# Designing a minibinder against an Rrf2 family protein

The target is an Rrf2 family protein from the Bacteroidota/Chlorobiota group.

Target sequence: MAYTLSYSKAILVLIFISDKIRRGETDYISTKIMSELLNIPRPTLSVILSNLMRAGILQTKEGANGGVRMAKTEENITLLDILTAIESEKPLFQTDIELNVSGNRPDNAKRVVGEKLKAAEATLKEELRRTTLRDILNSM

Starting binder sequence: SDEDEGLPDDERRARLLRRLDRLLAKAKPYMSVEMLKMGAKEFLDDVDELKEYVDAAEEKYEEFEAADRARRQ

Co-folded model of the target and the binder:
């Protein structure tokens, strides 16, 4: 199952929050303002924010108008941390395919394809682990 | 679904809250029940926003549950 648009939205949400707080504009960011600026419906944003809070990446201020802020520093948040918070631990490739053929070559082909795709996925995740939110903010 | 479109807001809200209750009964392995309740309270007075919230929460649950099924295979 491919990664959803929610992952990209979550990264942009965190960039927005971190940038606004770093620039000294506020201690907490309104979810209403975030929804309007990022073009994310408020209910969808609420679910994204709750996942990031459960993961310890964001925290709320007490009260109805409290908003959100970062719970961890930007250099301690990798793109892999965000993926895990939003997409759970699902495989990138589904490789459990039933074939109508059997024998050494078809079975070996399935195994080798599975091994190569798992290796590619591991490389992708290692790249995500090496990129921090701070790296993104510095490249802006 | 669109089956509820045209019902009075009170009835639409009641149906959405029953959907949420069913989700809460099974969400615990993947989602915070308390956070789901808090989110729903924010949207109680706007049925269209409540629908979007329940839809989004169910979709996220289904994504987590599907990933769990894949790991068990």
């Amino acid at each position: 199952m491919a990664y959803t648009l929610s992952y990209s939205k979550a990264i942009l949400v965190l960039i927005f929050i971190s940038d606004k707080i770093r620039r000294g504009e506020t201690d907490y960011i309104s979810t209403k303002i975030m929804s309007e600026l990022l073009n994310i419906p408020r209910p969808t944003l609420s679910v994204i924010l709750s996942n990031l809070m459960r993961a310890g990446i964001l925290q709320t201020k007490e009260g109805a108008n409290g908003g959100v802020r970062m719970a961890k520093t930007e250099e301690n948040i990798t793109l892999l941390d965000i993926l895990t918070a939003i997409e759970s631990e699902k495989p990138l490739f589904q490789t459990d395919i039933e074939l109508n053929v059997s024998g050494n070559r078809p079975d070996n082909a399935k195994r080798v394809v599975g091994e190569k795709l798992k290796a590619a996925e591991a490389t992708l995740k290692e790249e995500l682990r090496r990129t921090t939110l701070r790296d993104i903010l510095n490249s802006m | 679904s669109d089956e509820d479109e045209g019902l009075p807001d009170d009835e639409r809200r009641a149906r959405l809250l029953r959907r949420l209750d069913r989700l809460l009964a099974k969400a615990k392995p993947y989602m915070s029940v308390e956070m789901l309740k808090m989110g729903a309270k924010e949207f109680l007075d706007d049925v269209d926003e409540l629908k979007e919230y329940v839809d989004a929460a169910e979709e996220k649950y289904e994504e987590f549950e599907a990933a769990d099924r894949a790991r068990r295979q």

None of these binders has been made or tested; all structures and binding effects are computed predictions.

## The binder's helices and the loop before its second helix

The first design carries F64W, which enlarges an aromatic side chain in the binder's third helix. The starting binder, our initial working design, cannot be placed reliably on the target, so F64 has no known partners. The variant's predicted affinity is about the same as that of the working design. Its placement is also uncertain, and the mutation is not kept.

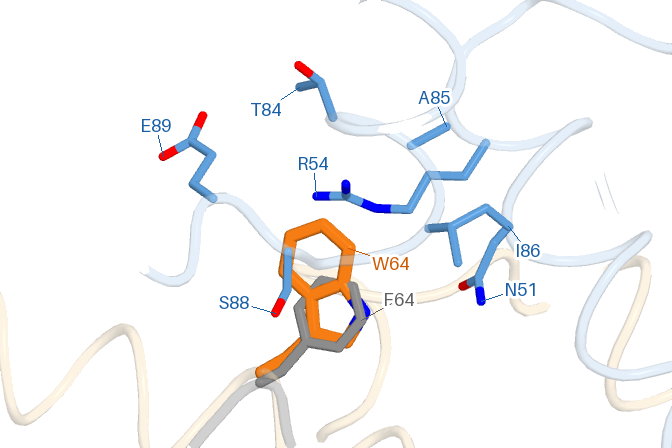
F64W near target N51, R54, I86 and S88, with the old side chain in gray, the new one in orange and target residues in blue. The close-ups each come from a single predicted structure, whose polar contacts are dashed; a bond that most other predictions lack is treated as absent in the text.

Here P29Y is examined, replacing a rigid loop proline that has no assignable contacts. Predicted binding is essentially unaffected. Neither the freer backbone nor the aromatic ring settles the binder on the target, and P29 stays.

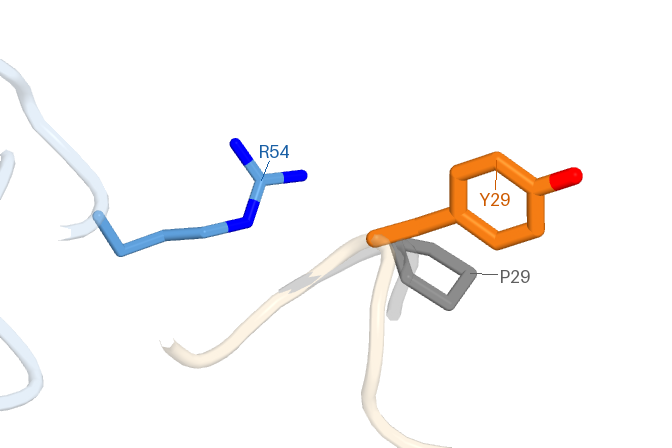
P29Y near target R54, with the old binder superimposed on the new pose.

E52L exchanges a third-helix glutamate, also without known partners, for a hydrophobic residue. The variant is predicted to bind about as strongly as the working design. Leucine suits a helix, but no dependable interface forms around it, and it is set aside.

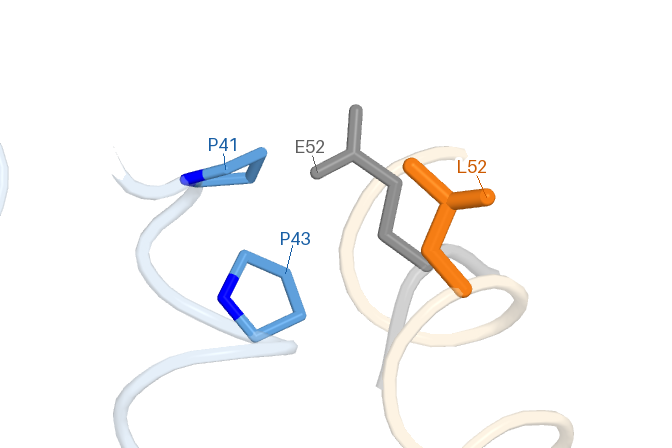
E52L beside target P41 and P43.

F64A removes the ring at position 64, whose partners remain undefined. The computed affinity appears much the same as the working design's. The binder still lacks a settled position and retains F64. Since both enlarging and shrinking this residue make little difference, it probably contributes little in this background.

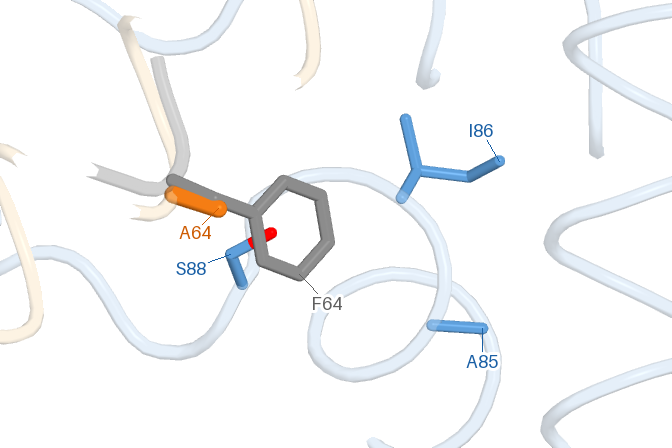
F64A near target A85, I86 and S88.

Next, F43V is examined in the second helix, where no contacts can yet be assigned to the phenylalanine. Predicted binding is diminished, and the mutation is dropped. There is no reliable interface to explain the loss, although valine is short and its β-branched shape is a poor fit for helices.

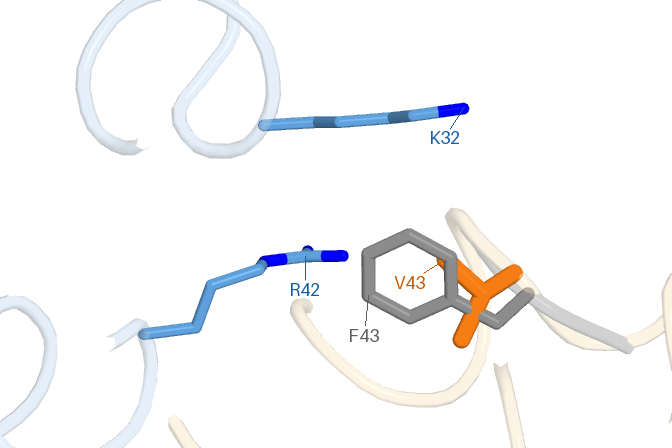
F43V near target K32 and R42, with the old binder overlaid on the new pose.

E49R reverses the charge of a third-helix glutamate whose partners are unknown. This variant is expected to bind less strongly than the working design and is discarded. A negative charge may be preferable here, but the uncertain placement leaves that a guess.

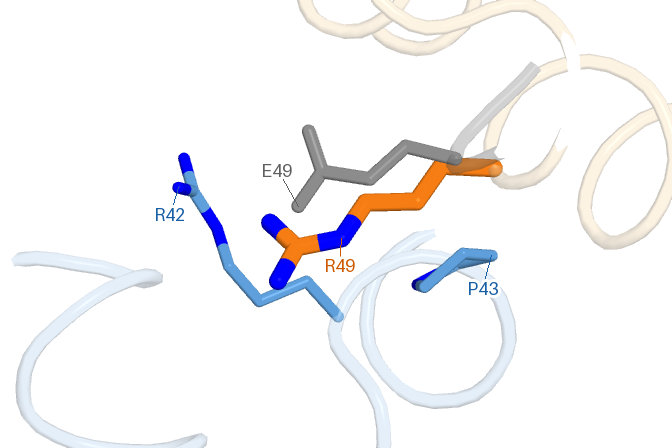
E49R beside target R42 and P43.

## The loop and the third helix

S32D adds a negative charge to the loop, at a serine with no established contacts. The predicted affinity is roughly equal to that of the working design. Both residues are small and can hydrogen-bond, which may make them interchangeable while the binder's position is unresolved. S32 remains.

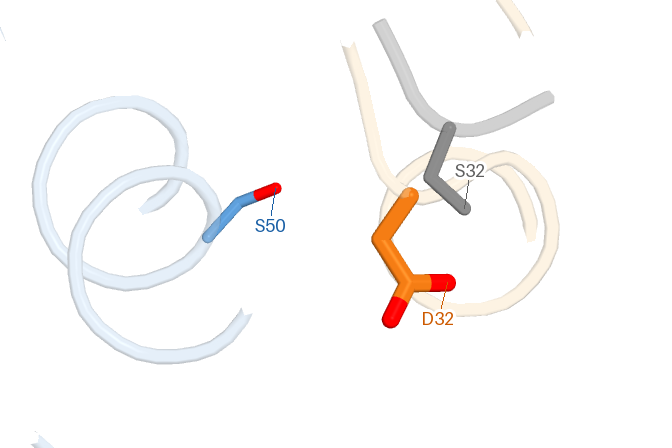
S32D beside target S50.

Here Y30E is examined, turning a loop tyrosine without known partners into an acidic residue. Modelled binding is weakened, so the tyrosine stays. The variant has no trustworthy placement from which to read a cause.

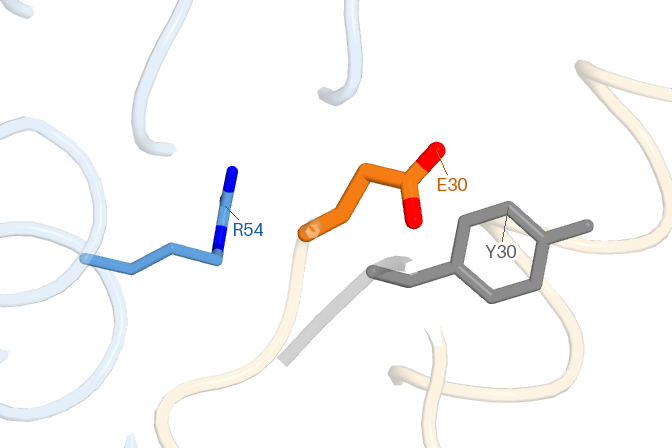
Y30E near target R54, with the old binder superimposed on the new pose.

A57Q puts a longer, polar side chain in the third helix, at an alanine whose contacts are undefined. The variant is predicted to bind less strongly than the working design and is not kept. Its placement remains uncertain; one possibility is that the position has little room to spare.

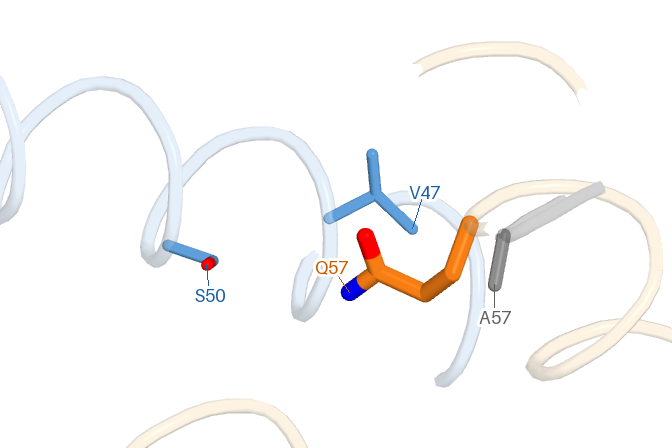
A57Q near target V47 and S50.

Y30M replaces the loop tyrosine, still without assigned partners, with a flexible hydrophobic residue. The computed affinity is lower than the working design's, and Y30 is again retained. No reliable contacts emerge. Because a charged and a nonpolar replacement both fare worse, the tyrosine's ring or hydroxyl may matter, perhaps in shaping the loop.

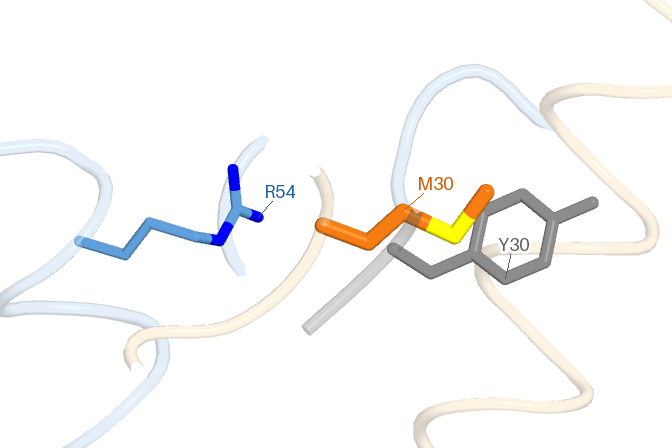
Y30M near target R54.

Now E63D is examined, shortening a third-helix glutamate with no known contacts by one carbon. Predicted binding is largely unaffected. This variant can be placed on the target, with D63 forming a salt bridge to target K90 while lying close to the like charge of target E87. Attraction and repulsion may roughly cancel, and the mutation is not carried forward.

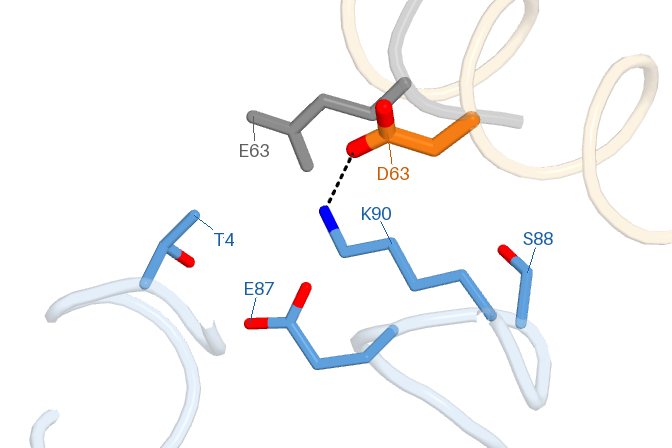
E63D among target E87, S88 and K90.

A70G removes a methyl group late in the third helix, where the alanine has no identified partner. The variant is expected to bind about as well as the working design, and it has no settled position. Glycine usually destabilizes helices, but may cost little so near the chain's end. The starting sequence remains the working design.

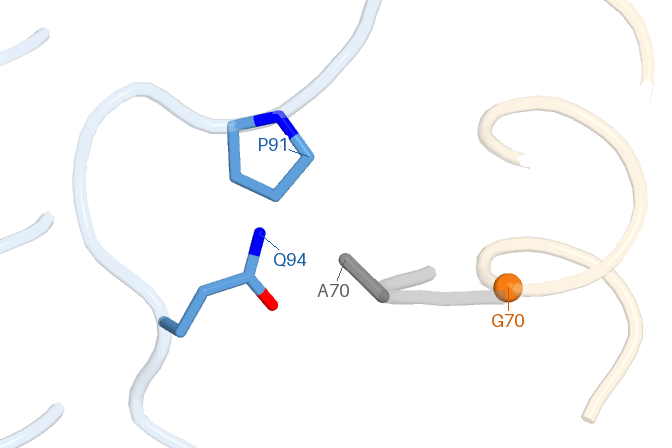
A70G near target P91 and Q94.

## Side chains of the second and third helices

M35F exchanges a flexible second-helix methionine, with no assignable contacts, for an aromatic ring. The variant's predicted affinity is far higher than that of the working design. The binder now takes a well-defined position, with F35 lying against target S46, L49, S50 and M53. These residues span two turns of a target helix, and a broad, rigid ring probably anchors the binder by covering their nonpolar atoms. The M35F variant becomes the working design.

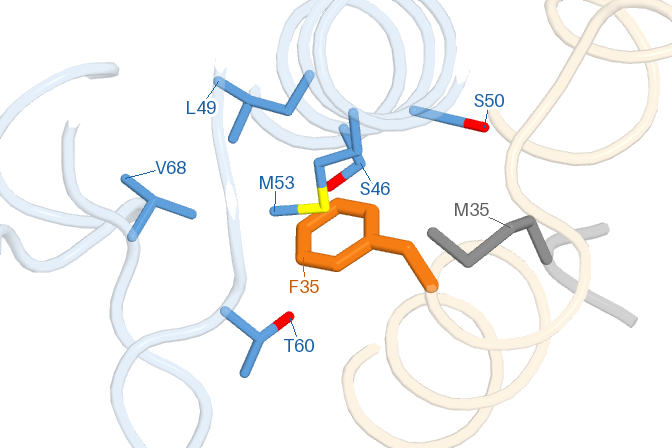
M35F with target S46, L49, S50, M53, T60 and V68.

Here A57Y is examined in that background, where binder A57 just grazes target V47. Predicted binding is greatly diminished, and the mutation is rejected. The binder loses its defined position altogether. As glutamine was also unfavorable, the likely explanation is steric: alanine fits where the two proteins approach, and larger residues hold them apart.

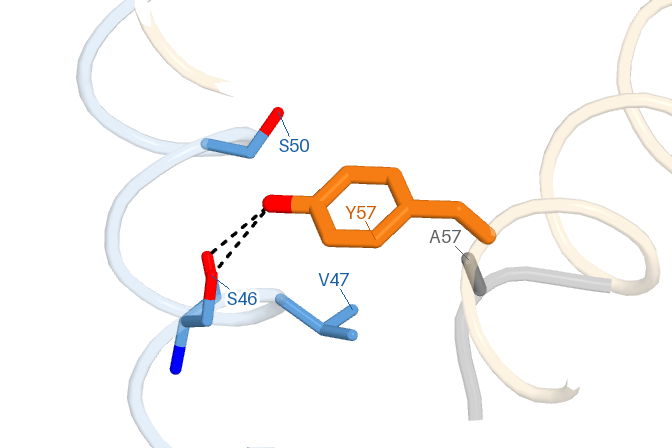
A57Y near target S46, V47 and S50.

Y53F removes the hydroxyl from a third-helix tyrosine that rests against target P43, S46 and V47. The variant is predicted to bind more strongly than the working design. F53 keeps the same three partners, while binder F35 gains contact with target T60, binder M38 with target E62, and binder E42 with target R42. A hydroxyl is costly to bury without a hydrogen-bond partner, so removing it may let the binder sit more closely on this largely nonpolar patch. The working design is now M35F/Y53F.

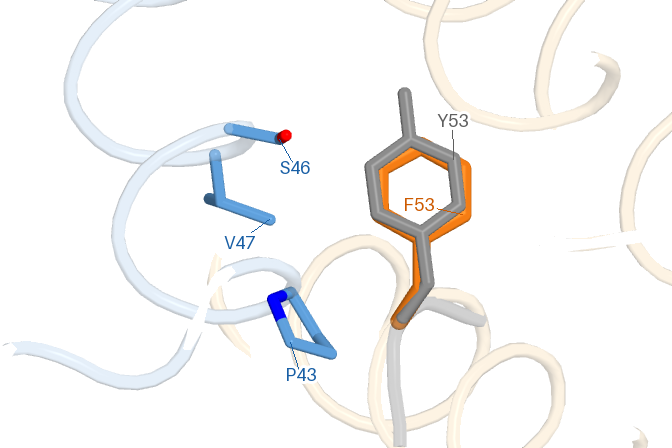
Y53F against target P43, S46 and V47.

## Position 43 of the binder

F43Q puts a polar amide in place of a second-helix ring that now touches target R42, P43 and S46. The computed affinity is lower than that of the working design. Q43 touches only P43. Binder E42 gains a hydrogen bond to target T31 but no longer packs against R42, and binder E49 loses both its salt bridge to R42 and its contact with P43. Glutamine probably covers the proline and the hydrocarbon stem of the arginine poorly, unsettling the neighboring contacts. F43 stays.

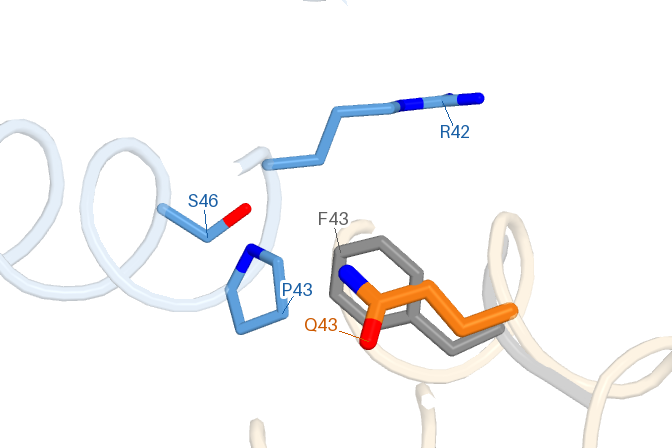
F43Q with target R42, P43 and S46.

Here F43M is examined, replacing the same ring on target R42, P43 and S46 with an unbranched hydrophobic chain. Predicted binding is enhanced. M43 keeps R42 and P43 but gives up S46. Binder E42 trades its salt bridge and packing with R42 for a backbone hydrogen bond to it, binder E49 gains packing against R42, and binder F35 reaches target V68. Methionine may suit the site because it is longer than valine, less polar than glutamine and more adaptable than phenylalanine. The mutation is kept.

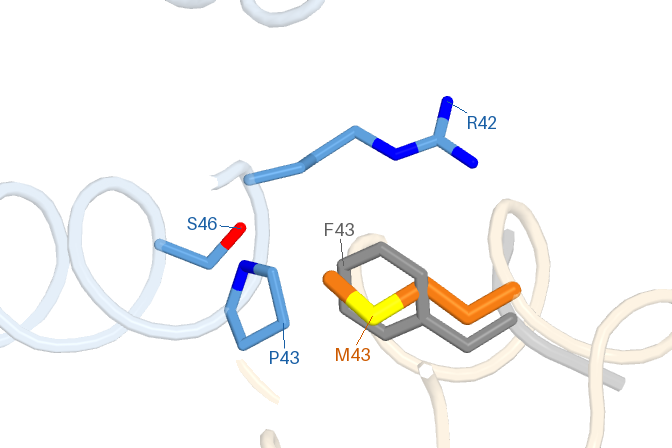
F43M with target R42, P43 and S46.

## What the target wants from a binder

The best design overall is M35F/F43M/Y53F. It has a confidently modelled interface and is predicted to bind far better than the starting sequence.

Final binder sequence: SDEDEGLPDDERRARLLRRLDRLLAKAKPYMSVEFLKMGAKEMLDDVDELKEFVDAAEEKYEEFEAADRARRQ

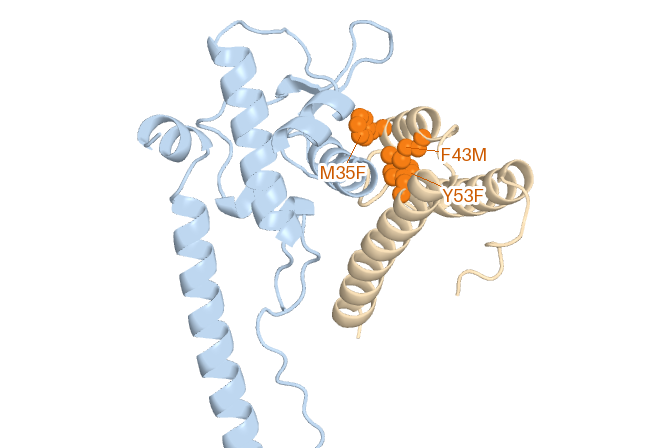
The final complex, with the target in pale blue, the binder in pale orange and the side chains changed by M35F/F43M/Y53F as orange spheres.

The predictions favor hydrophobic side chains along the target helix that runs from R42 to R54. Binder position 35 matters most, with a phenylalanine covering target S46, L49, S50 and M53 and reaching the strand residues T60 and V68. Position 53 favors an aromatic ring without a hydroxyl over target P43, S46 and V47. Position 43 favors a long, flexible, nonpolar side chain against target R42 and P43.

Polar contacts surround this core in the model. Binder residues 28 to 32 use their backbone to hydrogen-bond with target R54, N51 and S50. Binder E49, K41 and R71 form salt bridges with target R42, E62 and E89, respectively, and binder K60 hydrogen-bonds to the backbone of target I86. Binder F64 lies on target I86, E87 and S88, although its substitutions were examined only before the binder had a defined position.

Above all, the predictions favor keeping position 57 small. They also argue against valine or glutamine at 43 and, on evidence from uncertainly placed designs, against arginine at 49 and glutamate or methionine in place of Y30.